Variants of a minibinder against a DUF1284 domain-containing protein

The target is a DUF1284 domain-containing protein, or possibly one domain of it: MKAKLRGHHLICLNFFRGEGYSEEFIKNIYSVILKEKVEIVKGADDVCARCPYLKDNKCSSNEYTDEKIMLQDKEALELLGFRQGMIVDWRIISDKLPRIMEEWKKQFCLDCGYQKVCFPFTLH

The starting design, an 80-residue minibinder: RVRELRMALRYHVEMTIMDYRYHRKNLRDYRRVRSGKMKTHPLPPDGLRAVVLLFRREWRYNLARSRILLPALIRAIRAQ

Computed backbone of the complex, before any changes:
């Protein structure tokens, strides 16, 4: 079985620590992460499917427009060297993270509402 | 080469520690619920099981990477 994940979820889910919008959203993320393989998709994905902010197949919030999220996804794929439609193992993603995380944090994590959840050691 | 190995080792060590701390937090909260000091656990039972499974998977991975990377970094430093 495989999870369908958009670009930024390939990176951010590695740092998921049980914080989310709702109990159902949190349970869904755990089920997604435990799947063996990931198919890279564009737009709303398996995480978005249980997101309370999913509207008209677009996953956005008060803080982020769909366009901003799509830009994050594009940059994630560029940093990882992945393309839409690829099927990858979580370990392939995990092995790439040490090389890209400095740039990813700089571009997207400094103003993210979850940064202290994801990086309690490195941002203190 | 040394810079890349240092970054990778730091990453995997930090992930090992963070996964362990999160796992300990969830176990502590579970015990507090059982003893009546906490009304309910923040995660439902299915979520707690998933946390345990994920911790075992990720902790093993990150620890194994750390064990490989430390000697490689030492060797790379000595080769400079």
């Amino acid at each position: 079985m495989k999870a369908k994940l958009r670009g930024h979820h390939l990176i951010c889910l590695n740092f998921f620590r049980g914080e989310g919008y709702s109990e159902e959203f949190i349970k869904n993320i755990y089920s997604v992460i435990l799947k063996e393989k990931v198919e890279i998709v564009k737009g709303a994905d398996d995480v978005c499917a249980r997101c309370p902010y999913l509207k008209d197949n677009k996953c956005s919030s008060n803080e982020y427009t769909d366009e901003k999220i799509m830009l994050q996804d594009k940059e994630a794929l560029e940093l990882l060297g992945f393309r839409q439609g690829m099927i990858v193992d979580w370990r392939i993603i995990s092995d790439k993270l040490p090389r890209i995380m400095e740039e990813w944090k700089k571009q997207f994590c400094l103003d993210c509402g979850y940064q202290k959840v994801c990086f309690p050691f490195t941002l203190h | 080469r040394v810079r890349e190995l240092r970054m990778a080792l730091r990453y995997h060590v930090e992930m090992t520690i963070m996964d362990y701390r999160y796992h300990r937090k969830n176990l502590r909260d579970y015990r507090r619920v059982r003893s009546g000091k906490m009304k309910t656990h923040p995660l439902p039972p299915d979520g707690l099981r998933a946390v345990v499974l994920l911790f075992r998977r990720e902790w093993r991975y990150n620890l194994a990477r750390s064990r490989i990377l430390l000697p490689a970094l030492i060797r790379a430093i000595r080769a400079q």

All structures here are models, and the effects on binding are predicted from them rather than measured.

With the starting design as the template, the first mutant carries T40H, and predicted affinity is about the same. T40, in the binder's loop, has no lasting contact with the target, and histidine only grazes target E23. The edit is not kept.

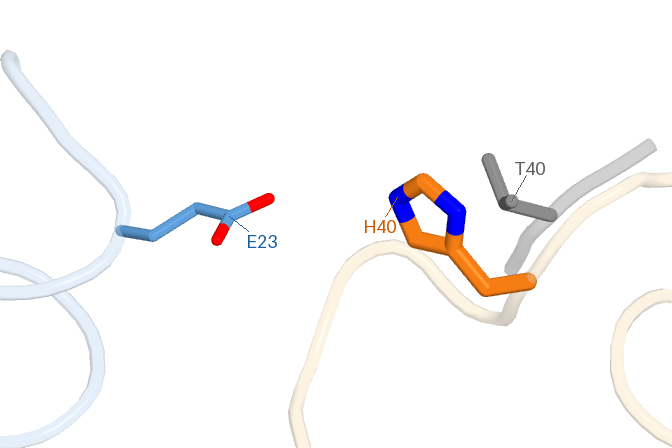
T40H beside target E23, with the old side chain gray, the new one orange and the target blue. Throughout, dashed lines are the polar contacts of just the one model drawn; the text counts only contacts that most of the models share.

Pairing L43A with R57H makes the modelled interaction far weaker. In the template, loop residue L43 rests on target Y30, while R57 on helix 2 hydrogen bonds to target I33 and R91 through backbone atoms. The mutant cannot be placed reliably on the target, so contacts cannot show which loss matters.

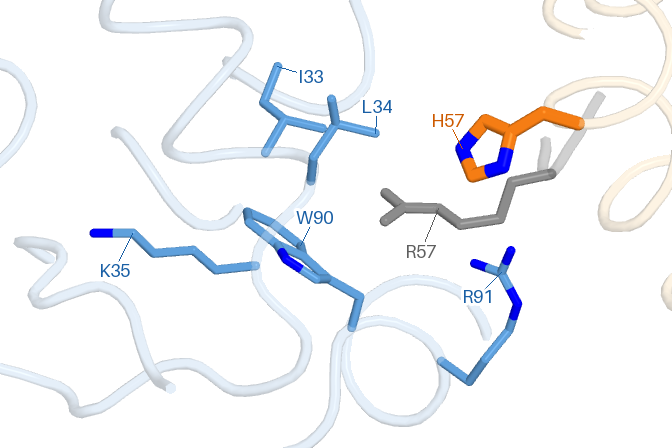
R57H laid onto the template's pose, near target I33, L34, W90 and R91.

With Y11H and Y22A, both on helix 1, computed binding goes down. Y11 sits among the nonpolar target residues F15, L97, P98 and M101, whereas the smaller, more polar histidine lies against target T122 and H124 in a shifted pose. Alanine gives up Y22's contact with target R17 and hydrogen bond to target Y30. Either tyrosine may be helping to anchor the helix.

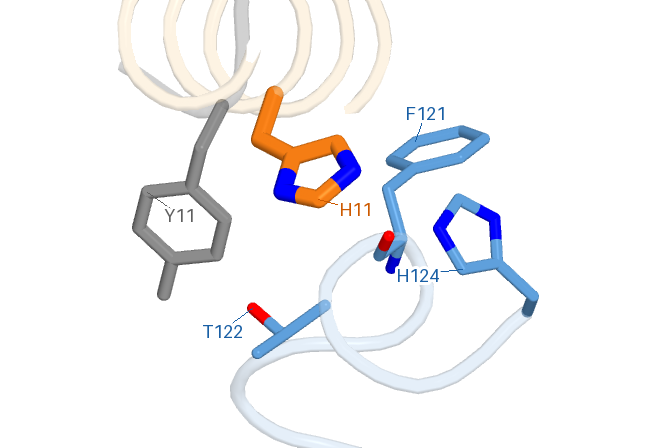
Y11H near target F121, T122 and H124, with the old binder laid onto the new pose.

Predicted affinity is far lower for A8M with Y11M. Both original residues touch target P98, and the mutant has no dependable pose. Crowding at position 8 and loss of the ring at 11 are both plausible causes.

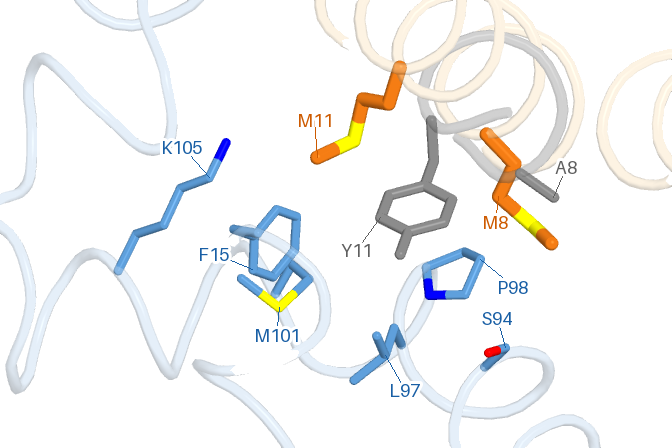
Y11M and A8M laid onto the template's pose, near target F15, L97, P98 and M101.

M18L leaves computed binding essentially unchanged. On helix 1, leucine meets target R17, P120 and F121 just as methionine does, suggesting that either nonpolar side chain can cover this patch. The template keeps M18.

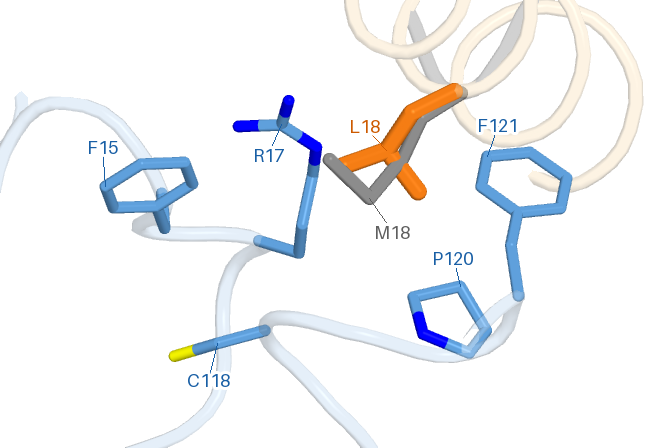
M18L with target R17, P120 and F121.

The modelled interaction holds steady with M7L. Old and new side chains alike only brush target P98 and E102 from helix 1, so there seems little to gain or lose.

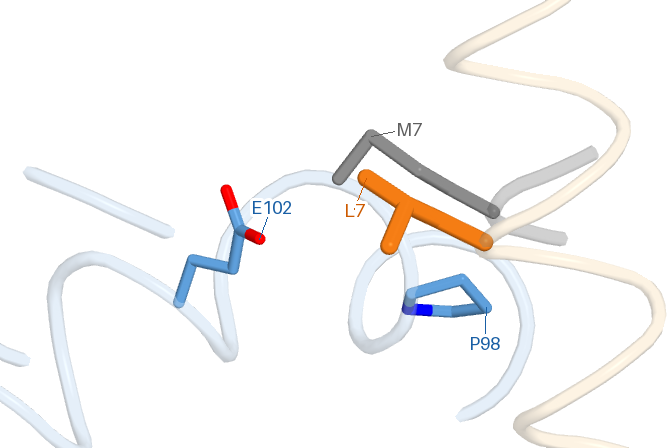
M7L with target P98 and E102.

For L53Y with Y61Q, both on helix 2, predicted affinity is about level. Position 53 loses a faint contact with target L34, and glutamine gives up Y61's packing against target R91 and S94 and its hydrogen bonding to target D95. New contacts elsewhere, including a salt bridge from binder R65 to target D95, may compensate. Neither edit is kept.

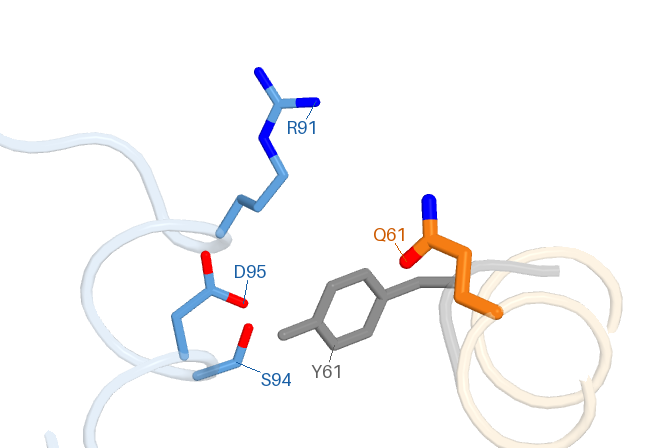
Y61Q with target R91, S94 and D95.

Combining Y22V with R57H sends computed binding sharply down. In the template, Y22 reaches target R17 and Y30, and R57 reaches target I33 and R91, but the mutant's placement is too uncertain to compare. Both mutants containing R57H fare much worse, which casts suspicion on that edit without isolating it.

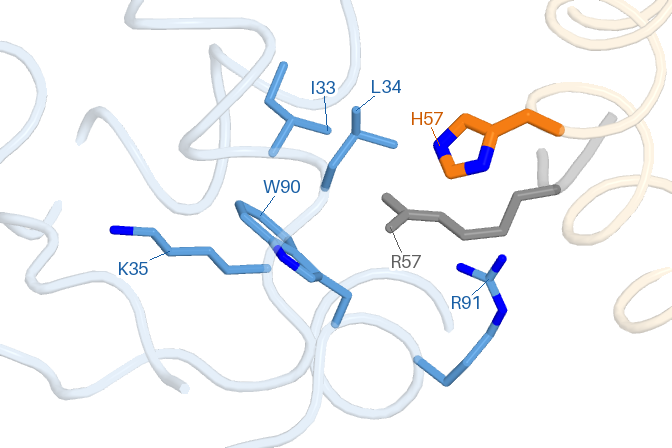
R57H from this pair, laid onto the template's pose near target I33, W90 and R91.

I17L makes no real difference to predicted affinity. Isoleucine on helix 1 lies against target F121, while leucine hardly reaches it, so close packing at this spot appears dispensable.

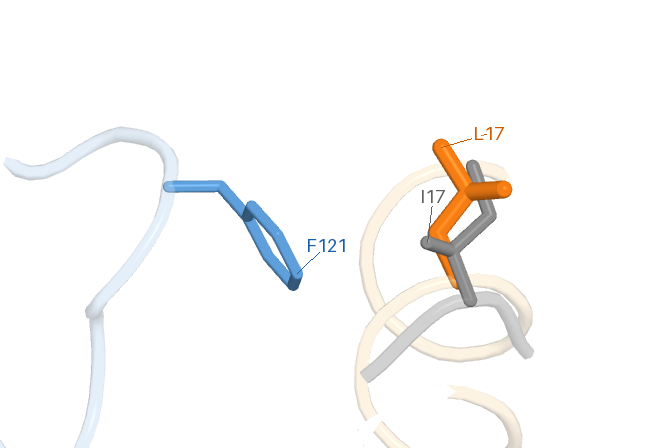
I17L beside target F121.

With E14I, the modelled interaction is about as strong as before. The helix 1 glutamate skims target F121 and T122, and isoleucine finds no stable partner. The pose shifts, moving binder Y11 from target F15, L97 and P98 toward target P120, F121 and T122, perhaps an even trade. The template is unchanged.

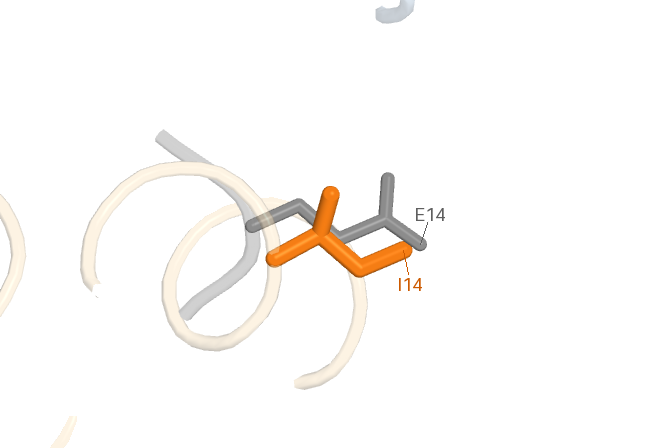
E14I with the old binder laid onto the new pose and no target residue near enough to draw.

M18W together with L43A leaves computed binding roughly where it was. Tryptophan still meets target R17, P120 and F121, and alanine still touches target Y30, although the pose shifts. Neither edit is kept, but L43A is tolerated in this setting, which adds to the suspicion of R57H.

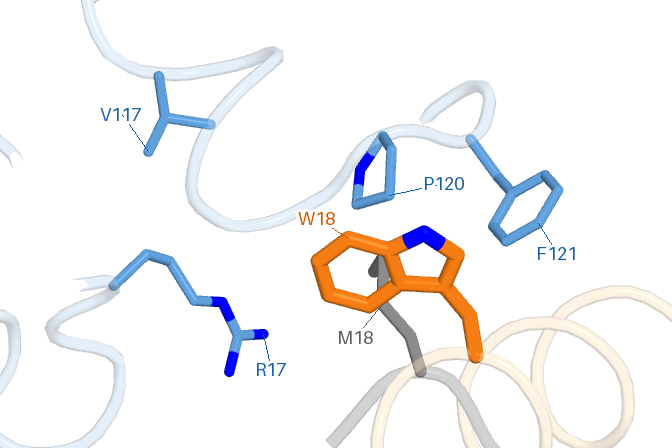
M18W near target R17, P120 and F121, with the old binder laid onto the new pose.

Predicted affinity barely moves with I17M. Methionine preserves the contact with target F121, and a new one between binder D46 and target K27 brings no evident benefit. The starting design remains the template.

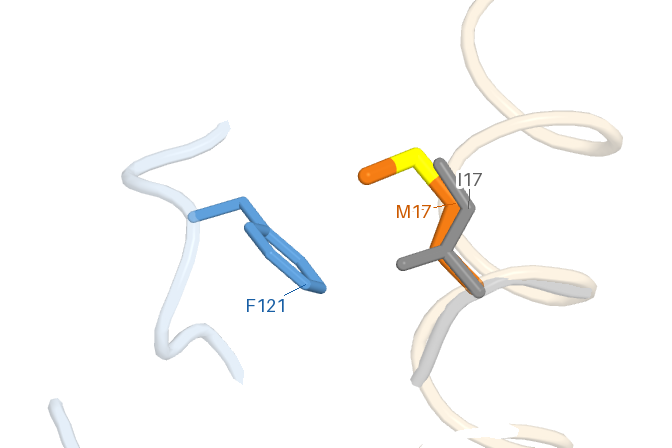
I17M beside target F121.

When Y11F is paired with T40H, the modelled interaction gets stronger. Phenylalanine keeps tyrosine's contacts with target F15, L97, P98 and M101, and a ring without a hydroxyl may suit that nonpolar patch better. Unlike threonine, H40 lies against target E23 and hydrogen bonds to it, with binder P42 joining the contact. T40H alone made no difference, so the gain probably comes from Y11F or from the combination. Both edits enter the template.

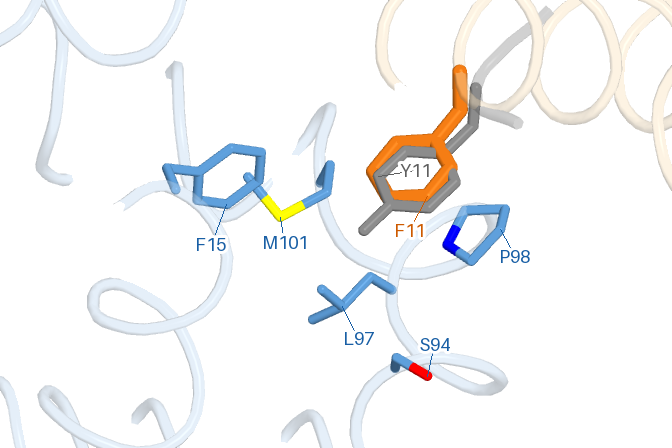
Y11F among target F15, L97, P98 and M101.

On this new template, F11H with Y22A gives far lower predicted affinity. The binder adopts a different pose, with histidine leaving the nonpolar patch for target F121 and T122 and hydrogen bonding to the F121 backbone. Alanine loses Y22's contacts with target R17, G18 and Y30. As with the earlier histidine and alanine pair, at least one of the original rings seems important.

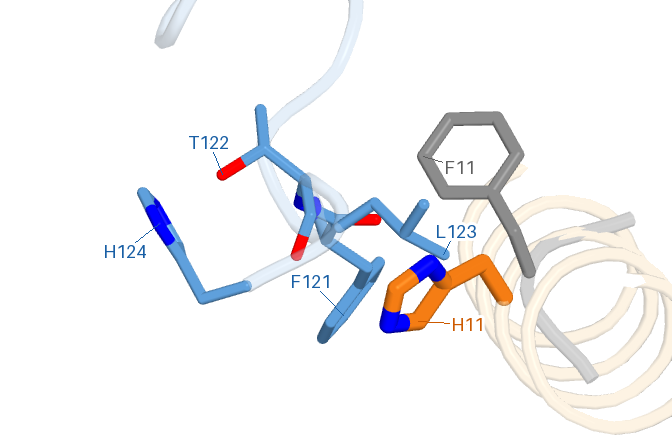
F11H near target F121, T122, L123 and H124, with the old binder laid onto the new pose.

E14L with L43F brings computed binding down. Leucine touches target F121 as glutamate does in this template, but phenylalanine only grazes target E23 and Y30, where L43 sat against Y30. Binder H40 also loses its hydrogen bond to target E23. The bulky ring may fit the loop poorly, though E14L could contribute.

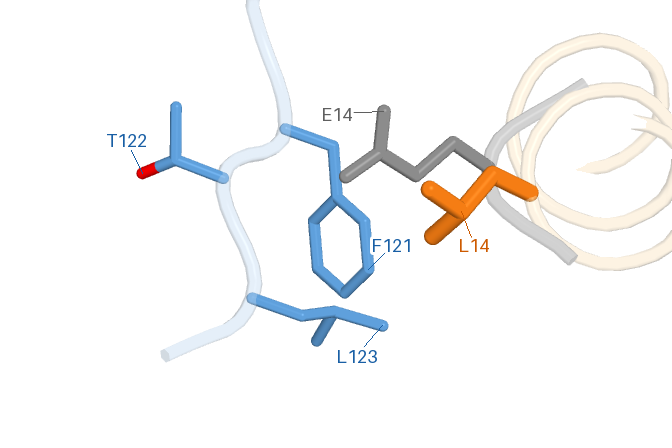
E14L with target F121, T122 and L123.

Predicted affinity is higher with L54M. In the template, this helix 2 leucine contacts target I33 and L34, and methionine keeps both while also reaching target Y30, as binder F55 now does. The longer, flexible chain probably fits this nonpolar face of the target helix better. Polar contacts rearrange too: binder D19 loses its salt bridge to target R17, and binder Y22 hydrogen bonds to target E19 instead of G18 and Y30. L54M is carried forward.

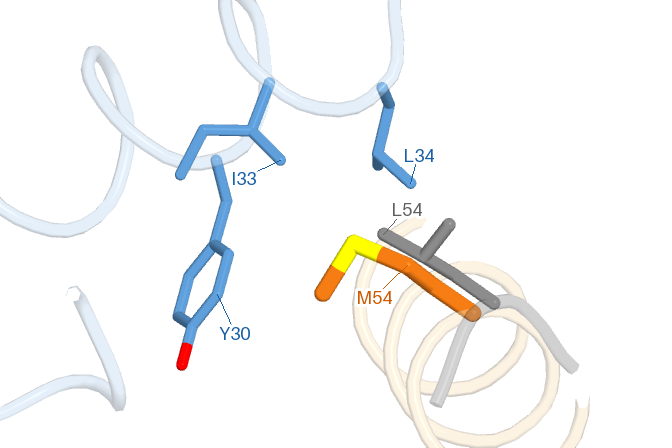
L54M with target Y30, I33 and L34.

With M18W and Y61Q, the modelled interaction gets weaker. Tryptophan keeps target P120 but exchanges target R17 and F121 for F119. Glutamine hydrogen bonds to target R91, replacing tyrosine's packing there and its hydrogen bond to target D95. Each edit was tolerated in another pair on the starting design, so their cost seems to depend on context.

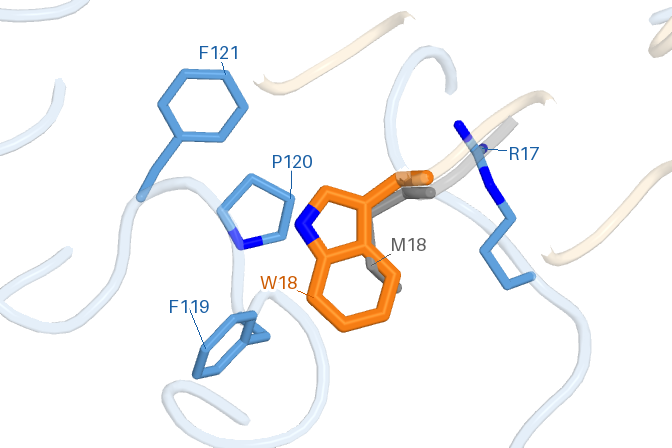
M18W with target R17, F119, P120 and F121.

F55V drives computed binding steeply down. The helix 2 phenylalanine spans target R17 and Y30, whereas valine holds no lasting contact, and binder M54 also loses touch with target Y30. As this is a single edit, it is good evidence that the ring's size and reach support this part of the interface.

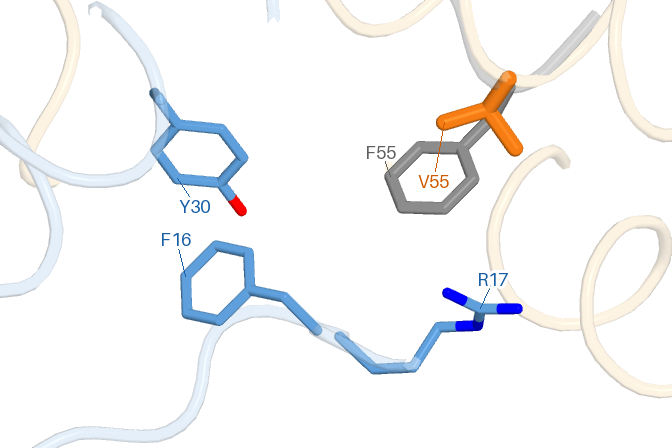
F55V with target F16, R17 and Y30.

G47L leaves predicted affinity about the same. Glycine on helix 2 scarcely meets target L34, while leucine settles against target K27 and Y30. That gain may be offset by binder F55 losing target R17 and binder Y22 losing its hydrogen bond to target E19. The edit is not kept.

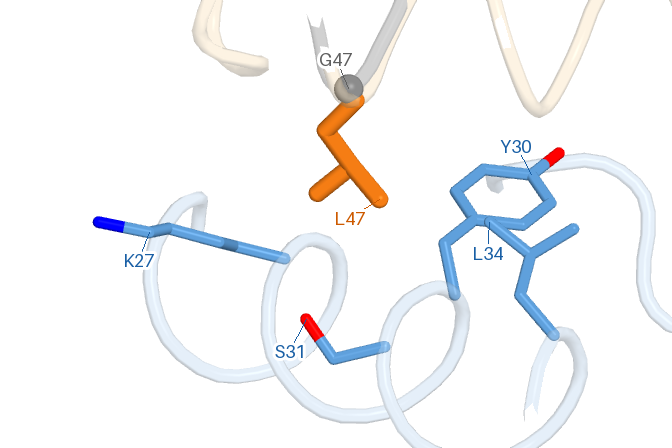
G47L with target K27, Y30, S31 and L34.

The best design overall carries Y11F, T40H and L54M, and its predicted affinity is far higher than the starting design's: RVRELRMALRFHVEMTIMDYRYHRKNLRDYRRVRSGKMKHHPLPPDGLRAVVLMFRREWRYNLARSRILLPALIRAIRAQ

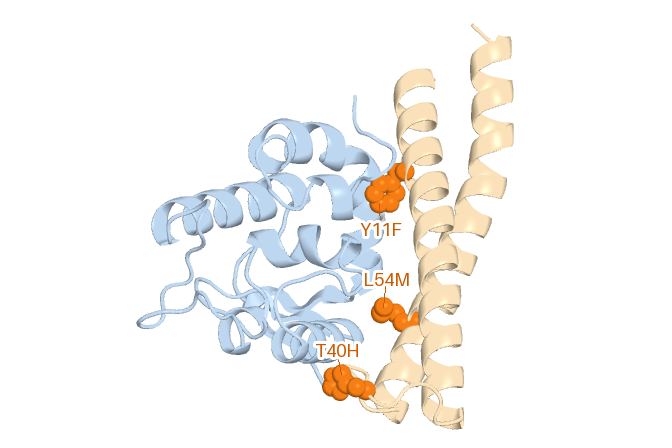
The final complex, with the target pale blue, the binder pale orange and side chains that differ from the start as orange spheres.

The predictions favor a binder that covers the target's nonpolar patches with side chains of the right reach. On helix 1, that means an aromatic residue at 11, phenylalanine in the best design, against target F15, L97, P98 and M101. It also means a medium-sized nonpolar residue at 18 against target R17, P120 and F121, and probably tyrosine at 22 beside target R17 and E19. On helix 2, methionine at 54 against target Y30, I33 and L34 and phenylalanine at 55 across target R17 and Y30 have the clearest support, since single edits test both.

Around this core, the favored model places binder L43 against target K27 and Y30, with hydrogen bonds from binder H40 to target E23 and from binder Y61 to target D95. A salt bridge joins binder E58 to target R91, though no edit tests it. The single edits at binder positions 7, 14, 17 and 47 make little difference to computed binding.

Above all, the predictions argue against shrinking binder F55. On the less direct evidence of paired edits, they also disfavor histidine or methionine at 11, small residues at 22, extra bulk at 8 or 43, and M18W together with Y61Q. Binder R57 looks safer kept than changed to histidine, even though it lies near the like charge of target R91.